# Designing an antibody Fv against a DUF6318 domain-containing protein

The target, a DUF6318 domain-containing protein from Micrococcaceae: MLPDVAKTETKEGLEAFAKYWFDLLNSAYQTGDVSGLQSVTDRNCEYCSKLTASLTTNYQGGRWLAGGKITTPAITTSFERSSDGNFQVILQVLQSPISYYETGGKEFRAASNGSNTGNVLLANYVDGAWRVNDLHPIR

The starting Fv, with its heavy chain (HC) and light chain (LC) each numbered sequentially: VH: EVQLQESGAELVRPGTSVKMSCKAAGYNLADYLMGWVKQRPGHGLEWIGDIVSGIGYINYNEKFKGKATLTADTSSSTAYMQLSSLTSEDSALYYCARVDTATSYAAEYWGQGTLVTVSA VL: DIVMTQSPASLSASVGETVTITCRASENIKKYVTWYQQKQGKSPQLLVYNANKLYEGVPSRFSGSGSGTQFSLKINSLQPEDFGSYYCQHTLSSPFTFGTGTKLEIK

Predicted structure:
């Protein structure tokens, strides 16, 4: 559920929204349901679309994922609006290892390792709500 | 206004270590990347690595892993670089620079440089 | 590592001339090229990012162009303060390598 502070155009609101977005991504990894994540994500976010397409594929045909839990233990933003209306958020993103199963509990591909990555999220505040416009790992 | 003030020149012996500082003013150090760049005559500019202290992110050029150690102290608004096991190849001018992901990792603000001279 | 090759290595020109400095990447780096100017004894200064975006406060006589593997920095109507060294850098992926530099000297 979106925290009340995340509905505000403030530094704290943006940080809470960024955390919420990754909570939705985690939920998508746990369930295969990407609809919540997509409802707050711009369709032109290429990296976001790759994530959701991959998740949809991995949940087709009686397949599911185990693990892959996402947390965001550190989040920071300067809260400076760019000329195109975006705010930049930098996050530490942890993801546990993922196992890939099909019907009957058989692994259908090699498990992935966990990760600890830096990520840049771009969001804007339009009509009283935050949306994610772009996401990428820190290069 | 954003300003980066680096520590003074160092004359050091081979095999020792040196730690230089970069004090950031006019912005919150935790919110941006701080990059470090080496400049030697005849070798141009080399990116050493960068740090985002607000999330504990550090990225090194593989060439400098084991040579350079990047740290930061957000409370004093200061980033640090330590160079270890110094050789004559480490004699150079070292810059800190604030790097912004919004400009595709362009370095918008630079310190004045710290000159390191390694001499026997 | 992605290698950035600048040409020419040095260039002599007169005030008022137009010059072009080129940078070639060893692989496709999209638009992730940054140009810096460094005057003698000074820190580098940002001129252009994302191949063609002029940084705020940089004179409009500077312009960048290119994509993929070929990039250029153009300086129209050179001024006395434009003489110095110029570096390109890619930021597609680590390590963020610089070009070898171009020294621009007064004729």
């Amino acid at each position: 559920m979106l925290p009340d502070v995340a509905k505000t155009e403030t530094k704290e609101g943006l940080e809470a929204f960024a955390k919420y977005w990754f909570d939705l991504l985690n939920s998508a990894y746990q369930t295969g349901d990407v609809s919540g994540l997509q409802s707050v994500t711009d369709r032109n976010c290429e990296y976001c679309s790759k994530l959701t397409a991959s998740l949809t594929t991995n949940y087709q045909g009686g397949r599911w994922l185990a693990g892959g839990k996402i947390t965001t233990p550190a989040i920071t933003t300067s809260f400076e609006r760019s000329s195109d209306g975006n705010f930049q958020v930098i996050l530490q993103v942890l993801q546990s290892p993922i196992s890939y199963y099909e019907t009957g509990g058989k692994e259908f591909r090699a498990a992935s390792n966990g990760s600890n990555t830096g990520n840049v999220l771009l969001a804007n505040y339009v009509d009283g709500a935050w949306r994610v416009n772009d996401l990428h790992p820190i290069r | 206004e954003v300003q980066l003030q680096e520590s003074g020149a160092e004359l050091v012996r081979p095999g020792t270590s040196v730690k230089m500082s970069c004090k950031a003013a006019g912005y919150n150090l935790a919110d941006y990347l701080m990059g470090w760049v080496k400049q030697r005559p005849g070798h141009g500019l080399e990116w050493i690595g960068d740090i985002v202290s607000g999330i504990g992110y550090i990225n090194y050029n593989e060439k400098f892993k084991g040579k350079a150690t990047l740290t930061a102290d957000t409370s004093s608004s200061t980033a640090y670089m330590q160079l270890s096991s110094l050789t004559s190849e480490d004699s150079a001018l070292y810059y800190c620079a604030r790097v912004d992901t919004a400009t595709s990792y362009a370095a918008e603000y630079w310190g004045q440089g710290t000159l390191v001279t390694v001499s026997a | 590592d992605i290698v950035m090759t600048q040409s020419p290595a040095s260039l002599s020109a007169s005030v008022g001339e137009t010059v072009t400095i080129t940078c070639r990447a060893s692989e496709n780096i999209k638009k992730y090229v940054t140009w810096y100017q460094q005057k003698q004894g000074k820190s580098p200064q940002l001129l252009v990012y994302n191949a063609n975006k002029l940084y705020e406060g940089v004179p409009s006589r500077f312009s960048g162009s290119g994509s993929g593997t070929q990039f250029s920095l153009k300086i129209n109507s050179l001024q006395p303060e434009d003489f110095g060294s110029y570096y390109c850098q890619h930021t597609l992926s680590s390590p963020f390598t610089f070009g070898t530099g171009t020294k621009l000297e007064i004729k």

All structures here are computer models, and all effects on binding are predicted from them rather than measured.

## Design 1: HC L33V and HC T101S

HC L33, in CDR-H1, grazes target I90 and I138. HC T101, in CDR-H3, hydrogen-bonds to target Q88 and packs against V120. Shortening both is predicted to weaken binding greatly.

The serine keeps the threonine's partners, but the valine no longer reaches I138. HC Y105 and LC Y32 also lose hydrogen bonds to target R139, and a new salt bridge from LC K30 to target E46 comes with a like charge nearby, target K50. Smaller side chains may loosen the fit, though neither edit can be blamed alone.

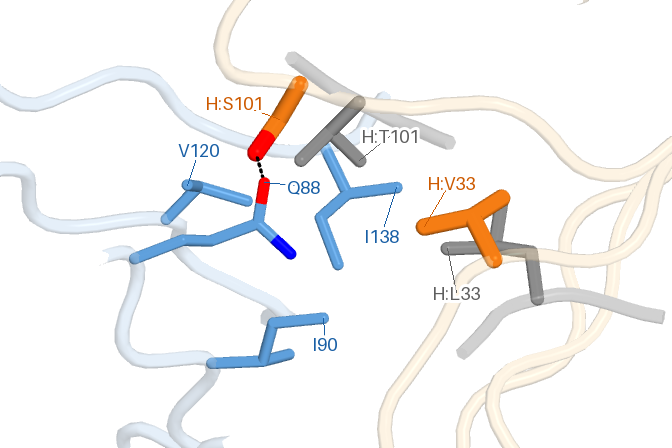
HC T101S and HC L33V with target Q88, I90, V120 and I138, showing old side chains in gray, new ones in orange and target residues in blue. The close-ups each come from a single predicted structure, whose polar contacts are dashed; a bond that most other predictions lack is treated as absent in the text.

## Design 2: LC Y55R

LC Y55, in CDR-L2, has no lasting contact with the target. With arginine here, predicted binding is stronger, and this design becomes the parent.

The arginine makes no steady contact either. However, HC Y105 now packs against and hydrogen-bonds to target H136, and LC S94 pairs its backbone with that of target R139. The effect seems indirect, perhaps a small adjustment of the loops.

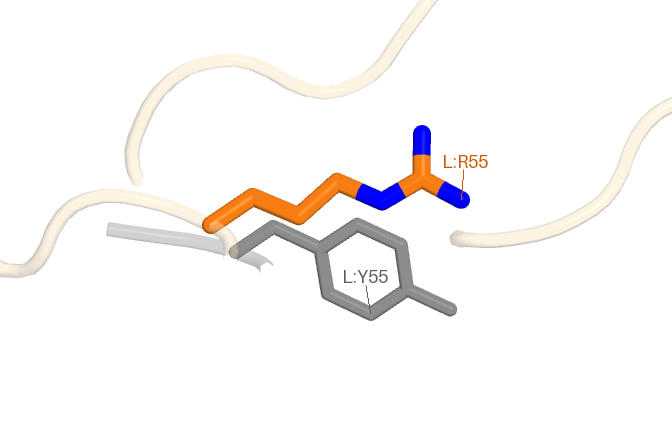
LC Y55R, with no target residue near enough to draw.

## Design 3: HC Y57L and LC T91Q

HC Y57, in CDR-H2, rests on target I138, while LC T91, in CDR-L3, brushes target R139. The double variant is expected to be a much weaker binder than the parent.

Leucine still packs on I138, and glutamine gains a hydrogen bond to R139, but LC Y32 and LC S94 lose theirs. The new bond may displace a better arrangement, or the lost aromatic ring may matter.

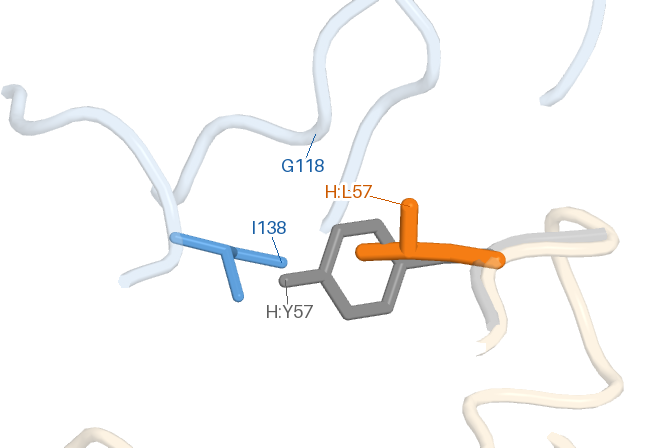
HC Y57L with target G118 and I138.

## Design 4: HC A30I

HC A30, in CDR-H1, lies in faint contact with target T76. Isoleucine in its place is predicted to diminish binding sharply.

The larger side chain gains no real packing. HC N59 picks up a hydrogen bond to the target R139 backbone, but the new contacts of design 2 disappear. A bulky, β-branched residue here may nudge the whole Fv.

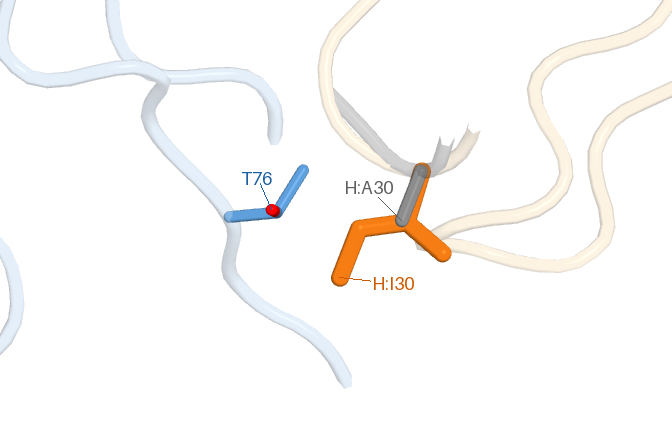
HC A30I with target T76.

## Design 5: LC L92Y

LC L92, in CDR-L3, only skims target R139. Predicted binding is far weaker with tyrosine.

The ring makes no closer contact, and nearby LC S94 loses its backbone bond to R139. The loop may accommodate the ring poorly, although the contacts hardly explain so large an effect.

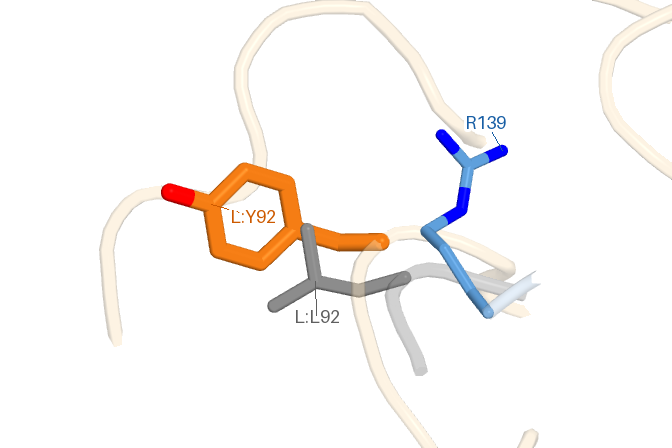
LC L92Y with target R139.

## Design 6: HC D31E and HC Y105F

HC D31, in CDR-H1, hydrogen-bonds to target T76 and packs on T77 and S78. HC Y105, in CDR-H3, lies against target H136, I138 and R139, hydrogen-bonding to H136 and the R139 backbone. Together the edits are predicted to weaken binding severely.

The pose shifts. Glutamate trades the T76 bond for a salt bridge with target K11, while phenylalanine, lacking a hydroxyl, only packs against target V120, H136 and I138. LC Y32 and LC S94 let go of R139. Either edit could start this rearrangement.

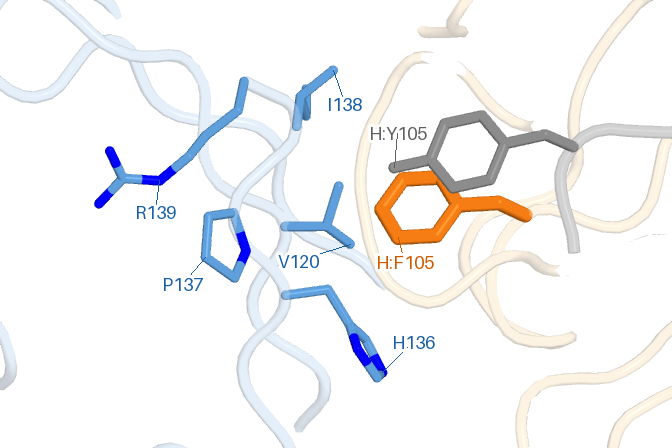
HC Y105F with target V120, H136, P137, I138 and R139.

## Design 7: HC S104R and LC S93G

HC S104, in CDR-H3, and LC S93, in CDR-L3, both lightly touch target R139. The pair of edits is predicted to boost binding, and this design, which retains LC Y55R, is the new parent.

The arginine packs on target H136. HC I55 gains packing on target T76, HC Y105 on V120, and LC S94 now pairs with the I138 backbone. These gains appear to outweigh the bonds to R139 lost by HC Y105 and LC Y32. Glycine's flexibility may help, but the edits share the credit.

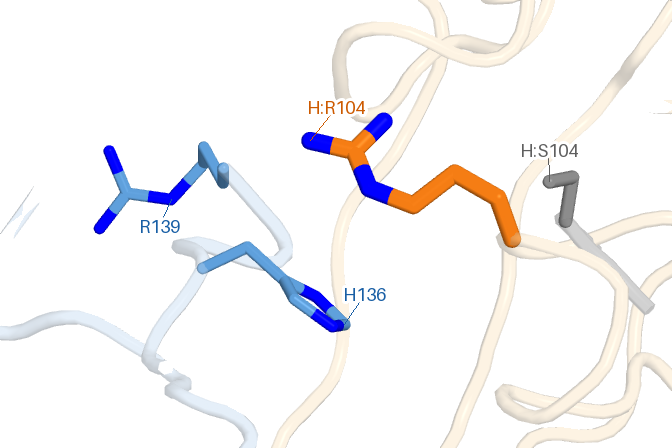
HC S104R with target H136 and R139.

## Design 8: LC F96R

In this parent, LC F96 of CDR-L3 just reaches target I138. The arginine variant is expected to be a weaker binder.

The new side chain grazes target R139, a like charge. HC Y57, N59 and R104 gain hydrogen bonds, but HC L33 loses packing on target I138, and HC I55 on I75 and T76. The phenyl ring probably supports a fit that polar contacts cannot replace.

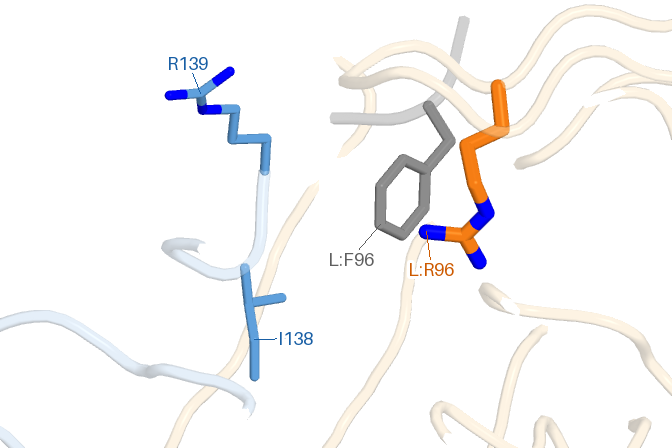
LC F96R with target I138 and R139.

## Design 9: HC Y105F and LC S94G

HC Y105 now packs on target V120, H136 and I138, with hydrogen bonds to H136 and the P137 backbone. LC S94 packs on target I138 and pairs with its backbone. Predicted binding is essentially unchanged, so the parent stays.

Phenylalanine preserves the packing, glycine preserves the backbone bond, and new hydrogen bonds from HC Y57 and R104 may offset those lost. The hydroxyl thus seems dispensable in this setting. The loss in design 6 may reflect HC D31E or the different parent.

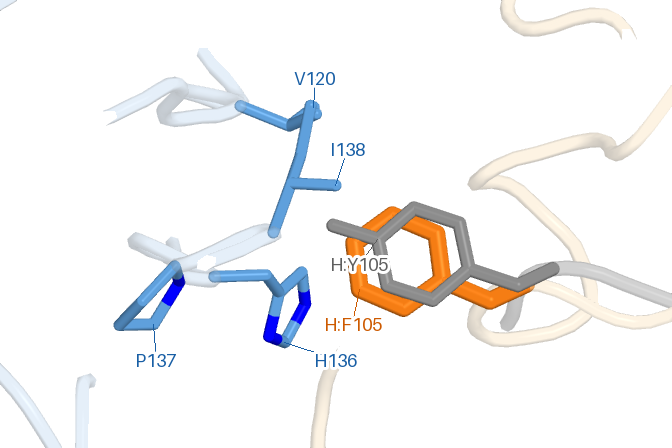
HC Y105F with target V120, H136, P137 and I138.

## Design 10: HC L33Y

HC L33 packs against target I138 in the parent. Enlarging it to tyrosine is predicted to diminish binding greatly.

The ring contacts both target I90 and I138, but HC Y57 leaves I138 for target N116 and T117, as though crowded out. Taken with design 1, this suggests that leucine is about the right size.

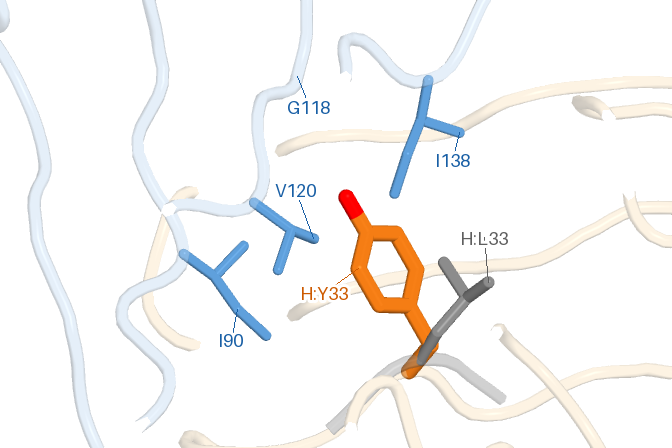
HC L33Y with target I90, G118, V120 and I138.

## Design 11: HC V52M and HC G54W

In CDR-H2, HC V52 packs on target I90, and HC G54 sits lightly against target A74 and T76. The result is expected to be a far weaker binder.

No reliable pose emerges, so the new contacts are unknown. Both edits add bulk close to the target's strands, where there may be too little room.

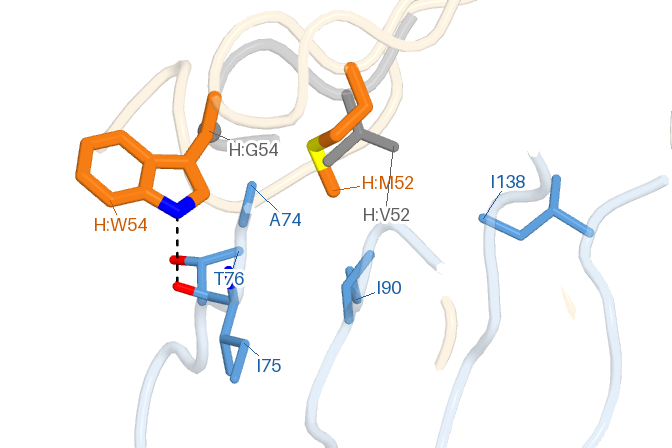
HC G54W and HC V52M with target A74, I75, T76, I90 and I138.

## Design 12: HC I55Y and HC N59D

HC I55, in CDR-H2, spans target A74 to T76 and I90 to Q92. HC N59, in the same loop, rests against target R139. Predicted binding is much weaker after these edits.

Tyrosine loses I75, T76 and I90, suggesting that a flat ring fits this patch less well than a branched aliphatic chain. Aspartate packs on R139 without forming a salt bridge, and LC S94 loses its backbone bond to target I138. The edits' separate effects are unknown.

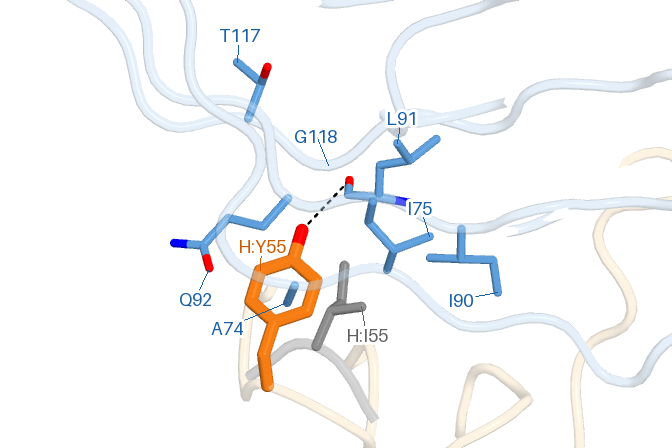
HC I55Y with target A74, I75, I90, L91, Q92, T117 and G118.

## Design 13: HC T103D and HC R104S

HC T103, in CDR-H3, has no steady target contact. HC R104 packs on target H136, and its edit restores the original serine. The combination is predicted to strengthen binding greatly and becomes the parent.

Aspartate forms a salt bridge and a backbone hydrogen bond with target R139. HC T101 gains a backbone bond to target H136, HC A102 packs on L122, and HC Y105 recovers its bond to the R139 backbone, although some contacts with I138 and V120 go. Adding a negative charge while removing a positive one plausibly suits R139, but neither edit is tested alone.

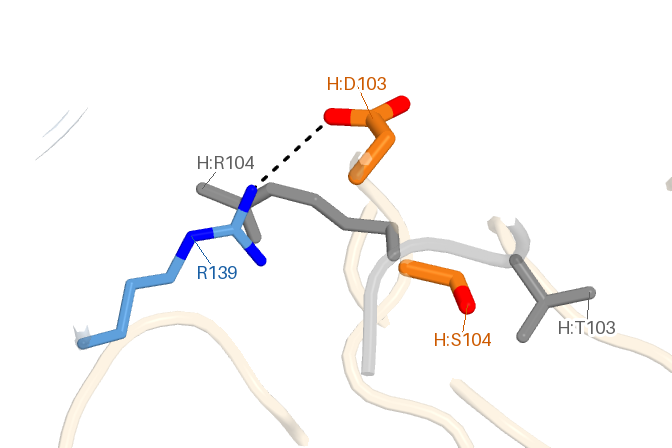
HC T103D and HC R104S with target R139, the old binder laid onto the new pose.

## Design 14: HC T101S and LC F96V

HC T101 hydrogen-bonds to target Q88 and, through its backbone, to H136. LC F96 now packs on target R139. Trimming both is predicted to weaken binding substantially.

The smaller residues keep these contacts, yet R139 loses its salt bridge with HC D103 and its bond to the LC T91 backbone. The threonine methyl, the phenyl ring or both may help organize the pocket around R139.

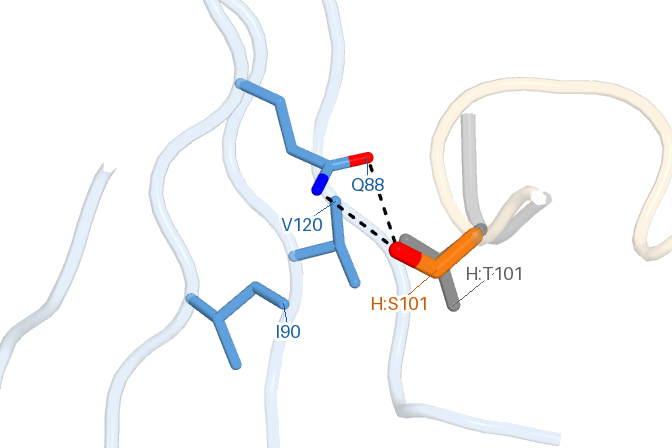
HC T101S with target Q88, I90 and V120.

## The resulting Fv

Design 13 is the best overall, carrying HC T103D, LC Y55R and LC S93G. Its interface is modelled with confidence, and its predicted binding is far stronger than that of the starting Fv.

Its sequence: VH: EVQLQESGAELVRPGTSVKMSCKAAGYNLADYLMGWVKQRPGHGLEWIGDIVSGIGYINYNEKFKGKATLTADTSSSTAYMQLSSLTSEDSALYYCARVDTADSYAAEYWGQGTLVTVSA VL: DIVMTQSPASLSASVGETVTITCRASENIKKYVTWYQQKQGKSPQLLVYNANKLREGVPSRFSGSGSGTQFSLKINSLQPEDFGSYYCQHTLGSPFTFGTGTKLEIK

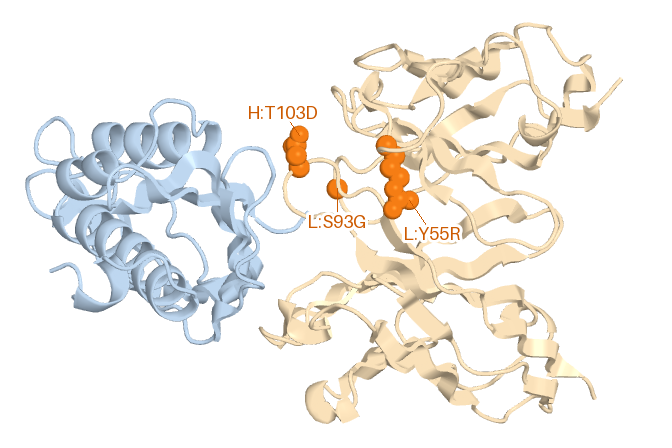
The final complex, with the target in pale blue, the binder in pale orange and side chains that differ from the start as orange spheres.

## What this target wants from a binder

The predictions favor a pocket around target R139, the last residue of the sequence shown. It combines an acid at HC 103, aromatic rings at HC 105, LC 32 and LC 96, and backbone hydrogen bonds from LC T91 and S94. A small HC 104 and glycine at LC 93 accompany this arrangement, and arginine at LC 55 seems to help indirectly.

On the target's strands, the models favor modest aliphatic side chains: HC V52 on target I90, HC I55 across A74 to T76 and I90 to Q92, and leucine nearby at HC 33. HC Y57 covers target I138. Polar residues complete the interface, with HC D31 bonding to target T76, HC Y32 to S78 and E80, and HC T101 to Q88.

The predictions argue against extra bulk at HC 30, HC 33 and LC 92, and against arginine at LC 96. Enlarging residues in CDR-H2 and trimming HC T101 also look unfavorable, though these were tried only alongside other edits. A new hydrogen bond or salt bridge is not expected to help much if it costs the existing packing.